Mutating a nanobody against a viral NADAR domain protein

The starting design is a 113-residue nanobody with no convincingly modelled position on its target, a NADAR domain-containing protein from a viral metagenome. All structures and binding changes here are computed predictions, not experimental observations.

Target: MAIAFSSKTEAYKEFSNFHPSPIVIDGISYRTVEHFFQSQKFPTSPELQAKIRDAPTPVGAKRMGKRPSPHFRADWDQVKEEIMLKGLKAKFQDPILAALLKSTGTAFLQEASPWDSYWGTGKGCGRNRMGILLMQVRTGLNV

Starting nanobody: DVQLVESGGGLVQPGGSLRLSCAASESISSTNIYAWYRQGPGEQRELVAVIFRNDYTVYADSVKGRFTISRDNAKNMVYLLMSNLRPEDTAVYYCNRGRFGPWGQGTQVTVSS

The two are predicted to dock like this:
Amino acid sequence: MAIAFSSKTEAYKEFSNFHPSPIVIDGISYRTVEHFFQSQKFPTSPELQAKIRDAPTPVGAKRMGKRPSPHFRADWDQVKEEIMLKGLKAKFQDPILAALLKSTGTAFLQEASPWDSYWGTGKGCGRNRMGILLMQVRTGLNV
Amino acid sequence: DVQLVESGGGLVQPGGSLRLSCAASESISSTNIYAWYRQGPGEQRELVAVIFRNDYTVYADSVKGRFTISRDNAKNMVYLLMSNLRPEDTAVYYCNRGRFGPWGQGTQVTVSS
Repeated sequence: MAIAFSSKTEAYKEFSNFHPSPIVIDGISYRTVEHFFQSQKFPTSPELQAKIRDAPTPVGAKRMGKRPSPHFRADWDQVKEEIMLKGLKAKFQDPILAALLKSTGTAFLQEASPWDSYWGTGKGCGRNRMGILLMQVRTGLNV
Repeated sequence: DVQLVESGGGLVQPGGSLRLSCAASESISSTNIYAWYRQGPGEQRELVAVIFRNDYTVYADSVKGRFTISRDNAKNMVYLLMSNLRPEDTAVYYCNRGRFGPWGQGTQVTVSS
């Protein structure tokens, strides 16, 4: 009925943005969706984007993306889901990851993140936007 | 690195059957993904079959209905049962834990009359 995932769960850890998933978007390589997502916060600073892209870990990329910066795009809240969806579509072009996502059938997907009520479920009432976008990508694979 | 050893290949007539085995050096029960790939002469390596932790399976169109992937967690084994073999199934077959290397030596399957 429902599948809860995180970077720390044994099952379905591959759905986490932290999972190693080399992707190429607009000719640029990223180690994970997290690296891509965080870099897109700073479109007017190629230097900061490169530092985020080159972070050794997705945790490091996330920390850099959370630091205050005058280069942070003012429209982030309006575009962040579109940017996330772009990263997820690139990730799930991998045939194995696509098959794994398809294998979940019609199950409801939830990002089990107690500290994130927007992308994850938070403490139970979160918006689960990550799970919703993953299910949107899954629907596109079944066509 | 995790060691995966393929075996069970050989020479077989068209229409014949073989069962390939993949022995893992570590427990396979916690791993979400095992896959069989193959590489024919002068070809790129291609995905043949996948089995996931929930026993969901996916097959390449060229082998659907003829090949069956399975696993035995107690024996740390993944299998590929190949039936109704055709000359175009001739390849070196590789077992892998998902999407990236390392790759083993593989096992040669040759389908010839």

Numbering runs sequentially along each chain rather than following an antibody scheme. Each trial mutates the incumbent, the best nanobody so far. Residues belong to the nanobody unless identified as the target's.

Trial 1. Isoleucine in place of Tyr56, in the CDR2 loop, underperforms in silico. A branched hydrocarbon replaces an aromatic ring, but neither version docks reliably, so contacts cannot explain the result. The starting design stays.

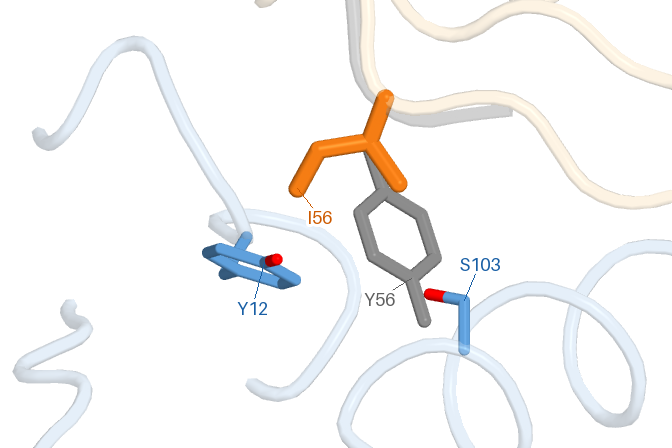
Isoleucine in place of Tyr56 near target Tyr12 and Ser103, with the old binder laid onto the new pose; close-ups show old side chains gray, new ones orange and target residues blue. The close-ups each come from a single predicted structure, whose polar contacts are dashed; the text goes by what most predictions agree on, which may be fewer bonds.

Trial 2. Glycine in place of Tyr56 ranks worse than the start. The side chain is gone altogether and the placement remains uncertain, leaving no interface to interpret. Tyr56 is retained.

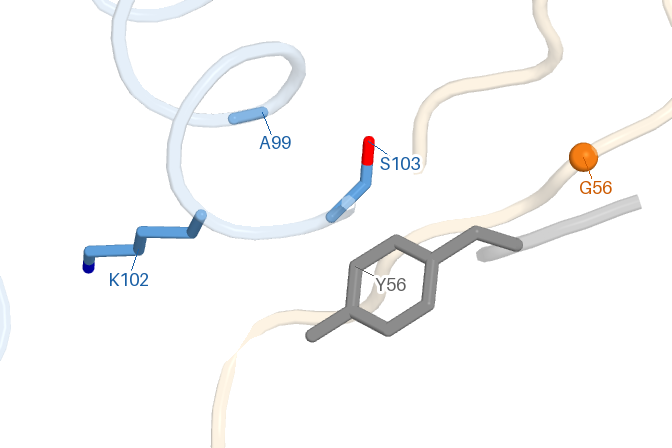
Glycine in place of Tyr56, with target Ala99, Lys102 and Ser103.

Trial 3. Isoleucine in place of Gly98 and lysine in place of Arg99 are together predicted to be harmful. The pair adds bulk to CDR3 while preserving its positive charge. Again no dependable pose appears, and both mutations are dropped.

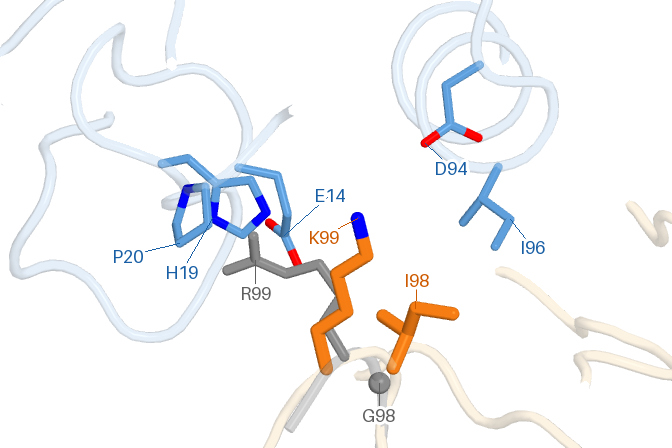
Isoleucine at 98 and lysine at 99 near target Pro20, Asp94 and Ile96, with the old binder laid onto the new pose.

Trial 4. Isoleucine in place of Tyr56, now with tyrosine in place of Gly98, outperforms the start in silico. A defined pose emerges. Ile56 rests against target Ala11 and Tyr12, while Tyr98 hydrogen-bonds to target Asp94 and lies against both that residue and target Ile96. Since Ile56 alone ranks worse, Tyr98 makes the difference in this pairing, plausibly because its ring and hydroxyl suit a spot where a greasy side chain adjoins an acidic one. The double mutant becomes the incumbent.

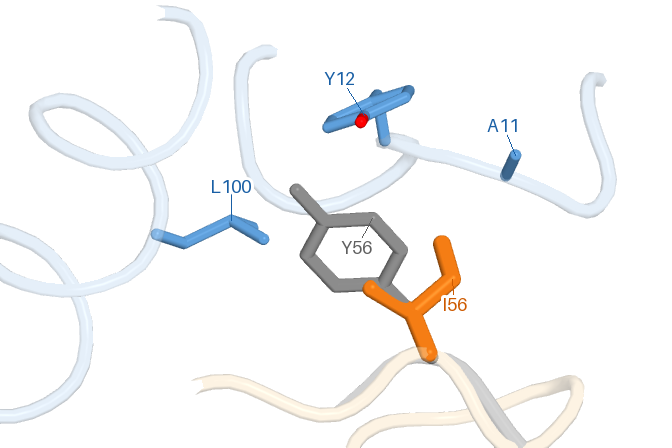
Isoleucine in place of Tyr56 near target Ala11, Tyr12 and Leu100, with the old binder laid onto the new pose.

Trial 5. Glycine in place of Asn54, in CDR2, is predicted to be helpful. The asparagine presses against target Glu10, whereas glycine only grazes it. Less contact is preferred here, perhaps because glycine relieves crowding or lets the loop turn more easily. Gly54 is carried forward.

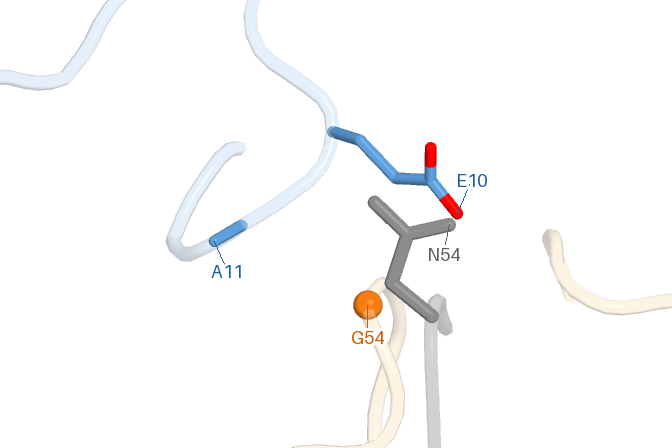
Glycine in place of Asn54, with target Glu10 and Ala11.

Trial 6. With tyrosine in place of Phe52 and threonine in place of Tyr98, the design ranks worse. In CDR2, Phe52 sits against target Ile96 and Leu100. Tyr52 keeps Leu100 but trades Ile96 for packing and hydrogen bonds at target Tyr12 and Glu14. Thr98 merely brushes target Ile96, giving up the bond to target Asp94 and the packing on target Leu97. Those losses may outweigh the new bonds, though the two mutations cannot be separated. Neither is kept.

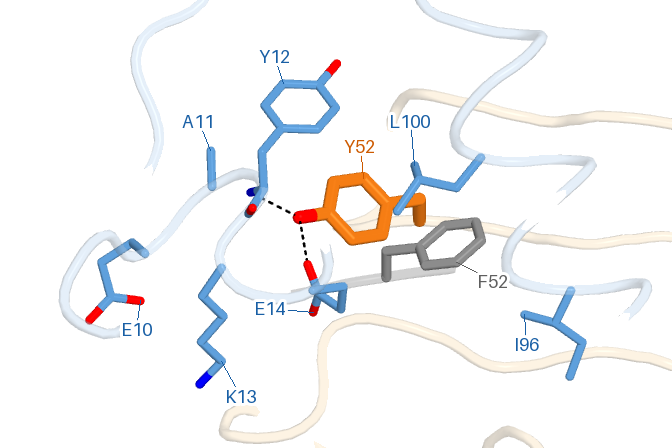
Tyrosine in place of Phe52, with target Tyr12, Glu14, Ile96 and Leu100.

Trial 7. Asparagine in place of Ile33, in CDR1, underperforms badly in silico. Isoleucine leans on target Glu14, and with asparagine the nanobody no longer has a reliable pose. A polar amide might seem a good partner for glutamate, but the result suggests that the shape and nonpolar surface of isoleucine matter more. Ile33 stays.

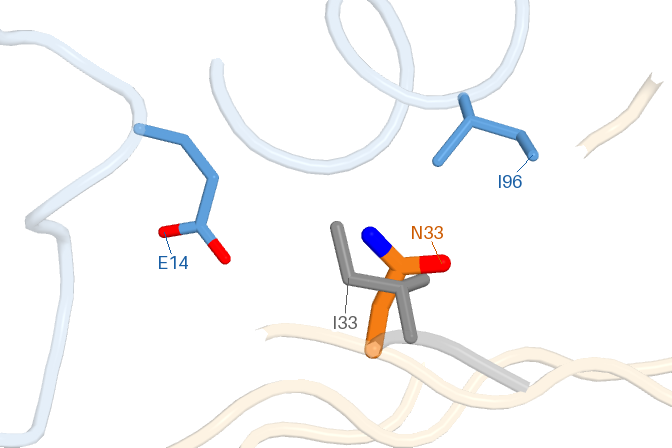
Asparagine in place of Ile33, with target Glu14 and Ile96.

Trial 8. Lysine in place of Ile33 plus tryptophan in place of Tyr98 ranks far worse. Docking becomes uncertain, so neither the packing on target Glu14 nor the hold on target Asp94, Ile96 and Leu97 can be counted on. Lysine could in principle pair with the glutamate, but it is long and flexible, while tryptophan is bulkier than tyrosine and lacks its hydroxyl. Either could be responsible, and both are discarded.

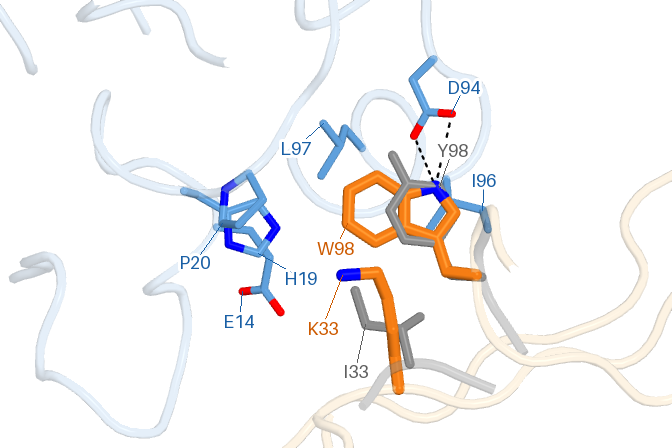
Lysine at 33 and tryptophan at 98, with target Glu14, Asp94, Ile96 and Leu97.

Trial 9. Methionine in place of Ile33 and lysine in place of Arg53 are predicted to be very harmful as a pair. In the incumbent, both original residues touch target Glu14, and Arg53, in CDR2, also lies against the similarly charged target Lys13. The mutations look conservative, yet the model can no longer place the nanobody with confidence. Methionine may be a poor match for isoleucine's branched shape, but its effect is not isolated. The incumbent stands.

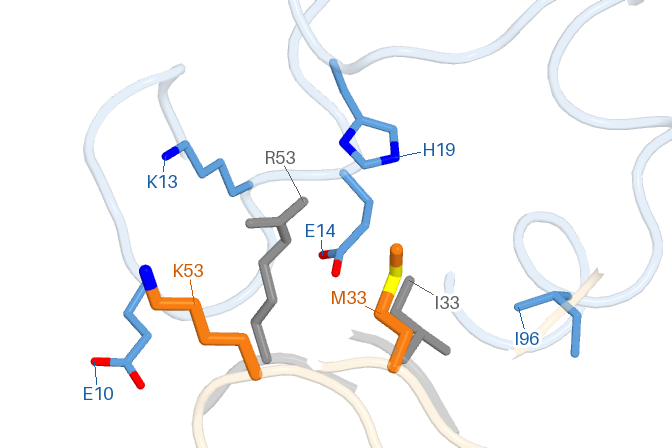
Methionine at 33 and lysine at 53 near target Lys13, Glu14 and Ile96, with the variant laid onto the earlier design's pose.

Trial 10. The combination of isoleucine in place of Ala35 and serine in place of Phe52 underperforms in silico. Ile35, in CDR1, makes solid contact with target Ile96, which alanine hardly reaches. Ser52 loses that same residue while still touching target Leu100, and the Arg53 backbone gains a hydrogen bond to target Glu14. These additions may not compensate for removing a ring from the hydrophobic patch. Both mutations are set aside.

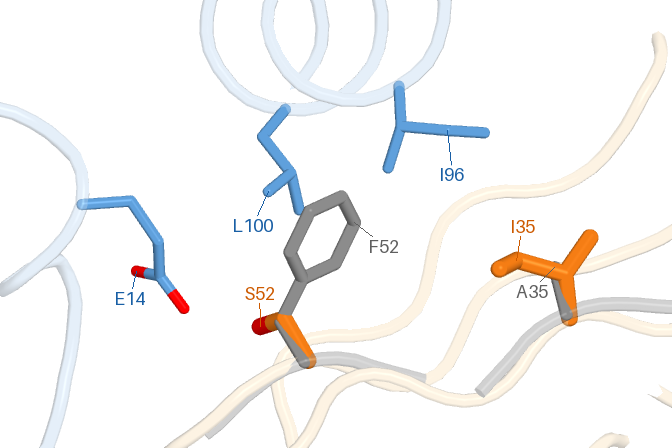
Isoleucine at 35 and serine at 52, with target Glu14, Ile96 and Leu100.

Trial 11. Serine in place of Arg53 outperforms the incumbent in silico. The positive charge beside target Lys13 disappears, and serine hydrogen-bonds to the backbone of target Tyr12 and Lys13, as well as to target Glu14 through both its side chain and its backbone. Nearby, Phe52 now reaches target Glu14, Ile56 meets target Leu100, and Gly54 forms a backbone-to-backbone hydrogen bond with target Glu10. A small, neutral side chain seems to remove repulsion and let CDR2 settle closer. Ser53 joins the incumbent.

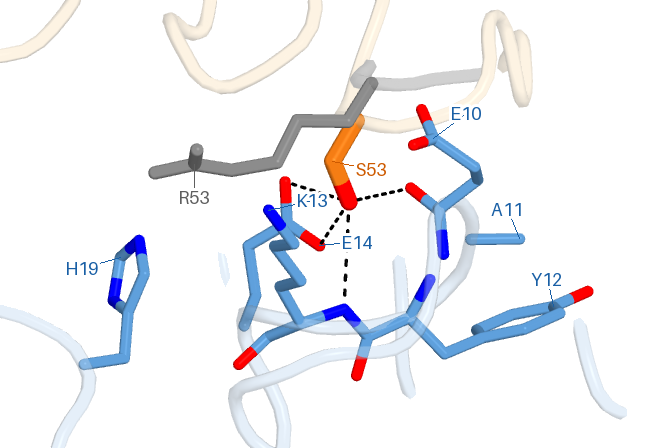
Serine in place of Arg53, with target Glu10, Tyr12, Lys13 and Glu14.

Trial 12. Methionine in place of Phe52 ranks worse. It touches the same target residues as phenylalanine: Glu14, Ile96 and Leu100. Elsewhere, Thr31 and Ile33 pick up target His19, while Arg99 loses its hydrogen bond to the backbone of target Pro20. The contacts give no clear explanation, although a rigid ring may fill this space better than a flexible chain. Phe52 remains.

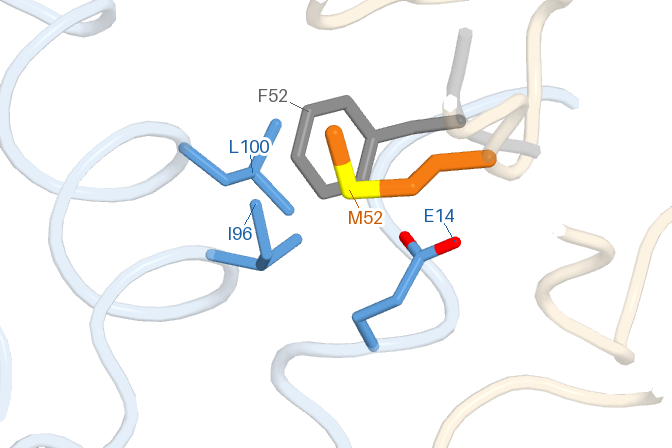
Methionine in place of Phe52, with target Glu14, Ile96 and Leu100.

Trial 13. Tryptophan in place of Phe52, alongside tyrosine in place of Ser53, is predicted to be severely harmful. The incumbent's pose, with Phe52 on the hydrophobic patch and Ser53 bonded around target Glu14, gives way to an uncertain one. Enlarging adjacent residues probably overcrowds a closely fitted loop, and the pair is rejected.

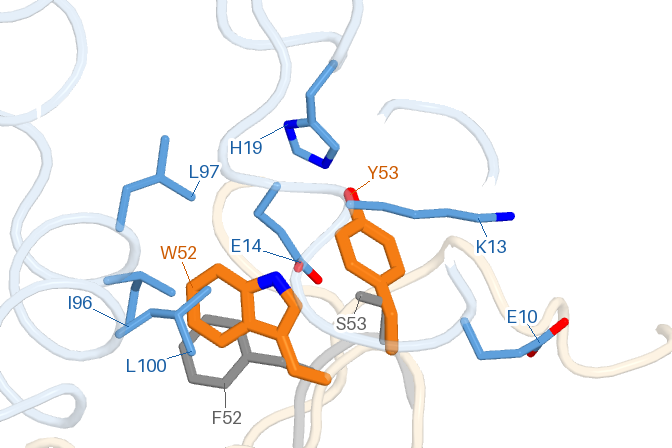
Tryptophan at 52 and tyrosine at 53 near target Lys13, Glu14, Ile96 and Leu100, with the variant laid onto the earlier design's pose.

Trial 14. Leucine in place of Gly54 with tyrosine in place of Arg99 ranks much worse. Leu54 lies against target Glu10 and Ala11 but lacks glycine's backbone bond. Ser53 also loses its bonds to the target backbone, and Phe52 leaves target Glu14. Tyr99 keeps contact with target Pro22 and swaps arginine's hydrogen bond to target Pro20 for packing. The pattern suggests that leucine pushes CDR2 away, consistent with glycine beating asparagine, though Tyr99 may contribute. Neither mutation is adopted.

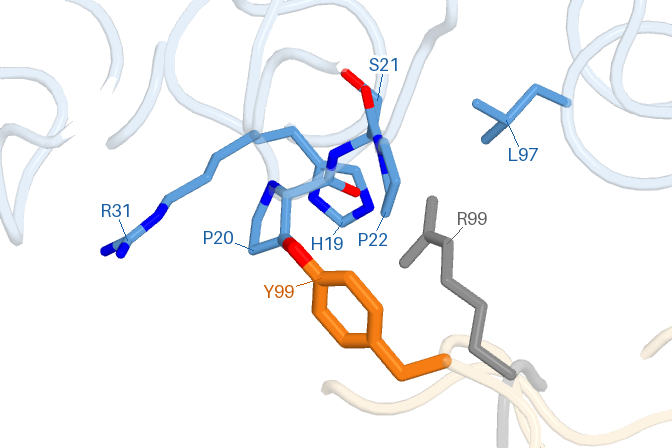
Tyrosine in place of Arg99, with target His19, Pro20 and Pro22.

Trial 15. Tyrosine in place of Ile33 and glutamine in place of Tyr98 underperform by a wide margin in silico. Position 33 leaves target Glu14 and takes over the role of Tyr98, hydrogen-bonding to target Asp94 and covering target Ile96 and Leu97. Gln98 only skims target His19 and Pro20. A tyrosine reaching this patch apparently is not enough when the original contacts at both positions are sacrificed. The incumbent is unchanged.

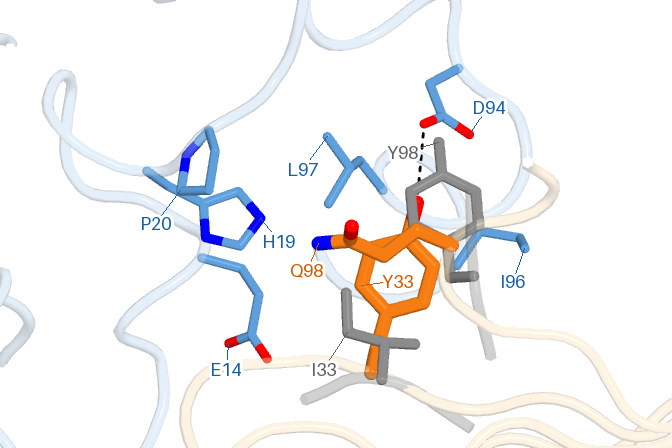
Tyrosine at 33 and glutamine at 98, with target Glu14, His19, Asp94 and Ile96.

Trial 16. Serine in place of Thr31 together with glycine in place of Arg99 is predicted to be harmless, ranking about level with the incumbent. In CDR1, Ser31 turns a glancing contact with target Lys13 into a hydrogen bond, and Ile33 gains target Ile96. Gly99 abandons target Pro20 and Pro22. Either gains and losses cancel, or Arg99 contributes little here. The pair is not carried forward.

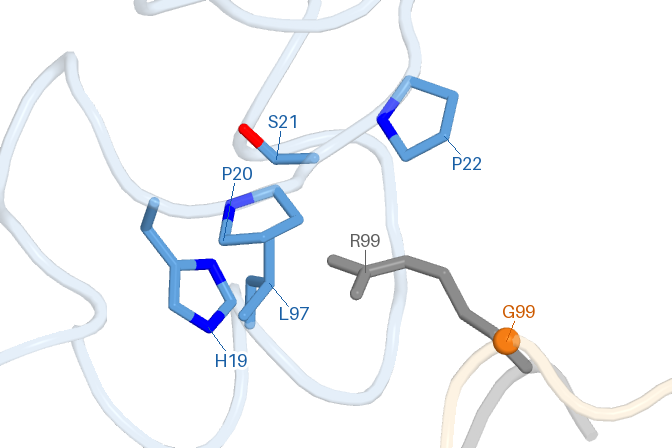
Glycine in place of Arg99, with target His19, Pro20 and Pro22.

Trial 17. Threonine in place of Ser29 and phenylalanine in place of Tyr34 outperform the incumbent in silico. Neither CDR1 position touches the target consistently, before or after, so the effect is presumably indirect, perhaps through loop shape. Ser30 gains a hydrogen bond to target Glu10, Val58 meets target Leu100, and Arg99 forms a salt bridge with target Asp94. Meanwhile, Ser53 and Gly54 lose their bonds to the target backbone. Both mutations are kept, with no way to divide the credit.

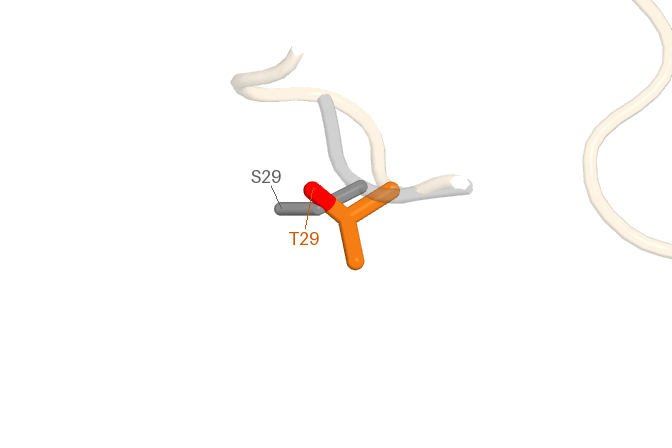
Threonine in place of Ser29, with no target residue close enough to be drawn.

The design from trial 17 is the best overall, ranking far above the start with a confidently predicted interface. It carries Thr29, Phe34, Ser53, Gly54, Ile56 and Tyr98.

Final nanobody: DVQLVESGGGLVQPGGSLRLSCAASESITSTNIFAWYRQGPGEQRELVAVIFSGDITVYADSVKGRFTISRDNAKNMVYLLMSNLRPEDTAVYYCNRYRFGPWGQGTQVTVSS

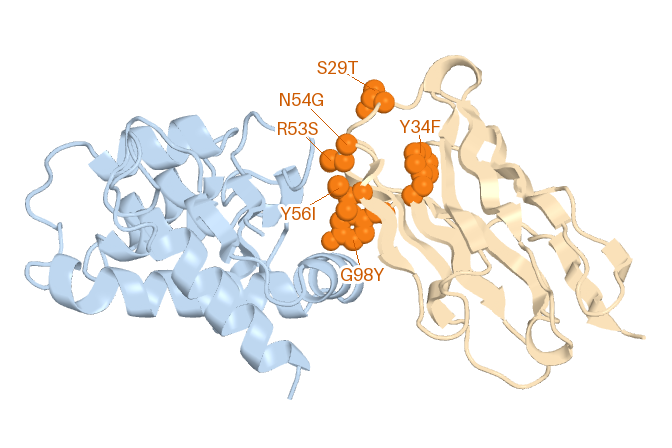
The whole final complex, with the target pale blue, the binder pale orange and side chains that differ from the start as orange spheres.

For this target, the predictions favor nonpolar cover over the helical patch formed by its Ile96, Leu97, Ala99 and Leu100. The nanobody supplies this through Phe52, Val50, Val58, framework Leu47 and Tyr98, with Ile56 resting nearby on target Ala11 and Tyr12. Phenylalanine is preferred at 52, and tyrosine at 98, where it can also hydrogen-bond to target Asp94.

Around target Glu10, Lys13 and Glu14, the predictions favor a compact fit: branched isoleucine at 33, a small neutral hydrogen-bonding residue at 53 and glycine at 54, with Ser30 bonding to the glutamate at target position 10. Arg99 adds a salt bridge to target Asp94, though it appears replaceable in an earlier design. The changes to avoid, several of them tested only in pairs, are positive charge beside target Lys13, extra bulk at 52 through 54, and replacing Ile33 or Tyr98, even when the substitute offers new contacts.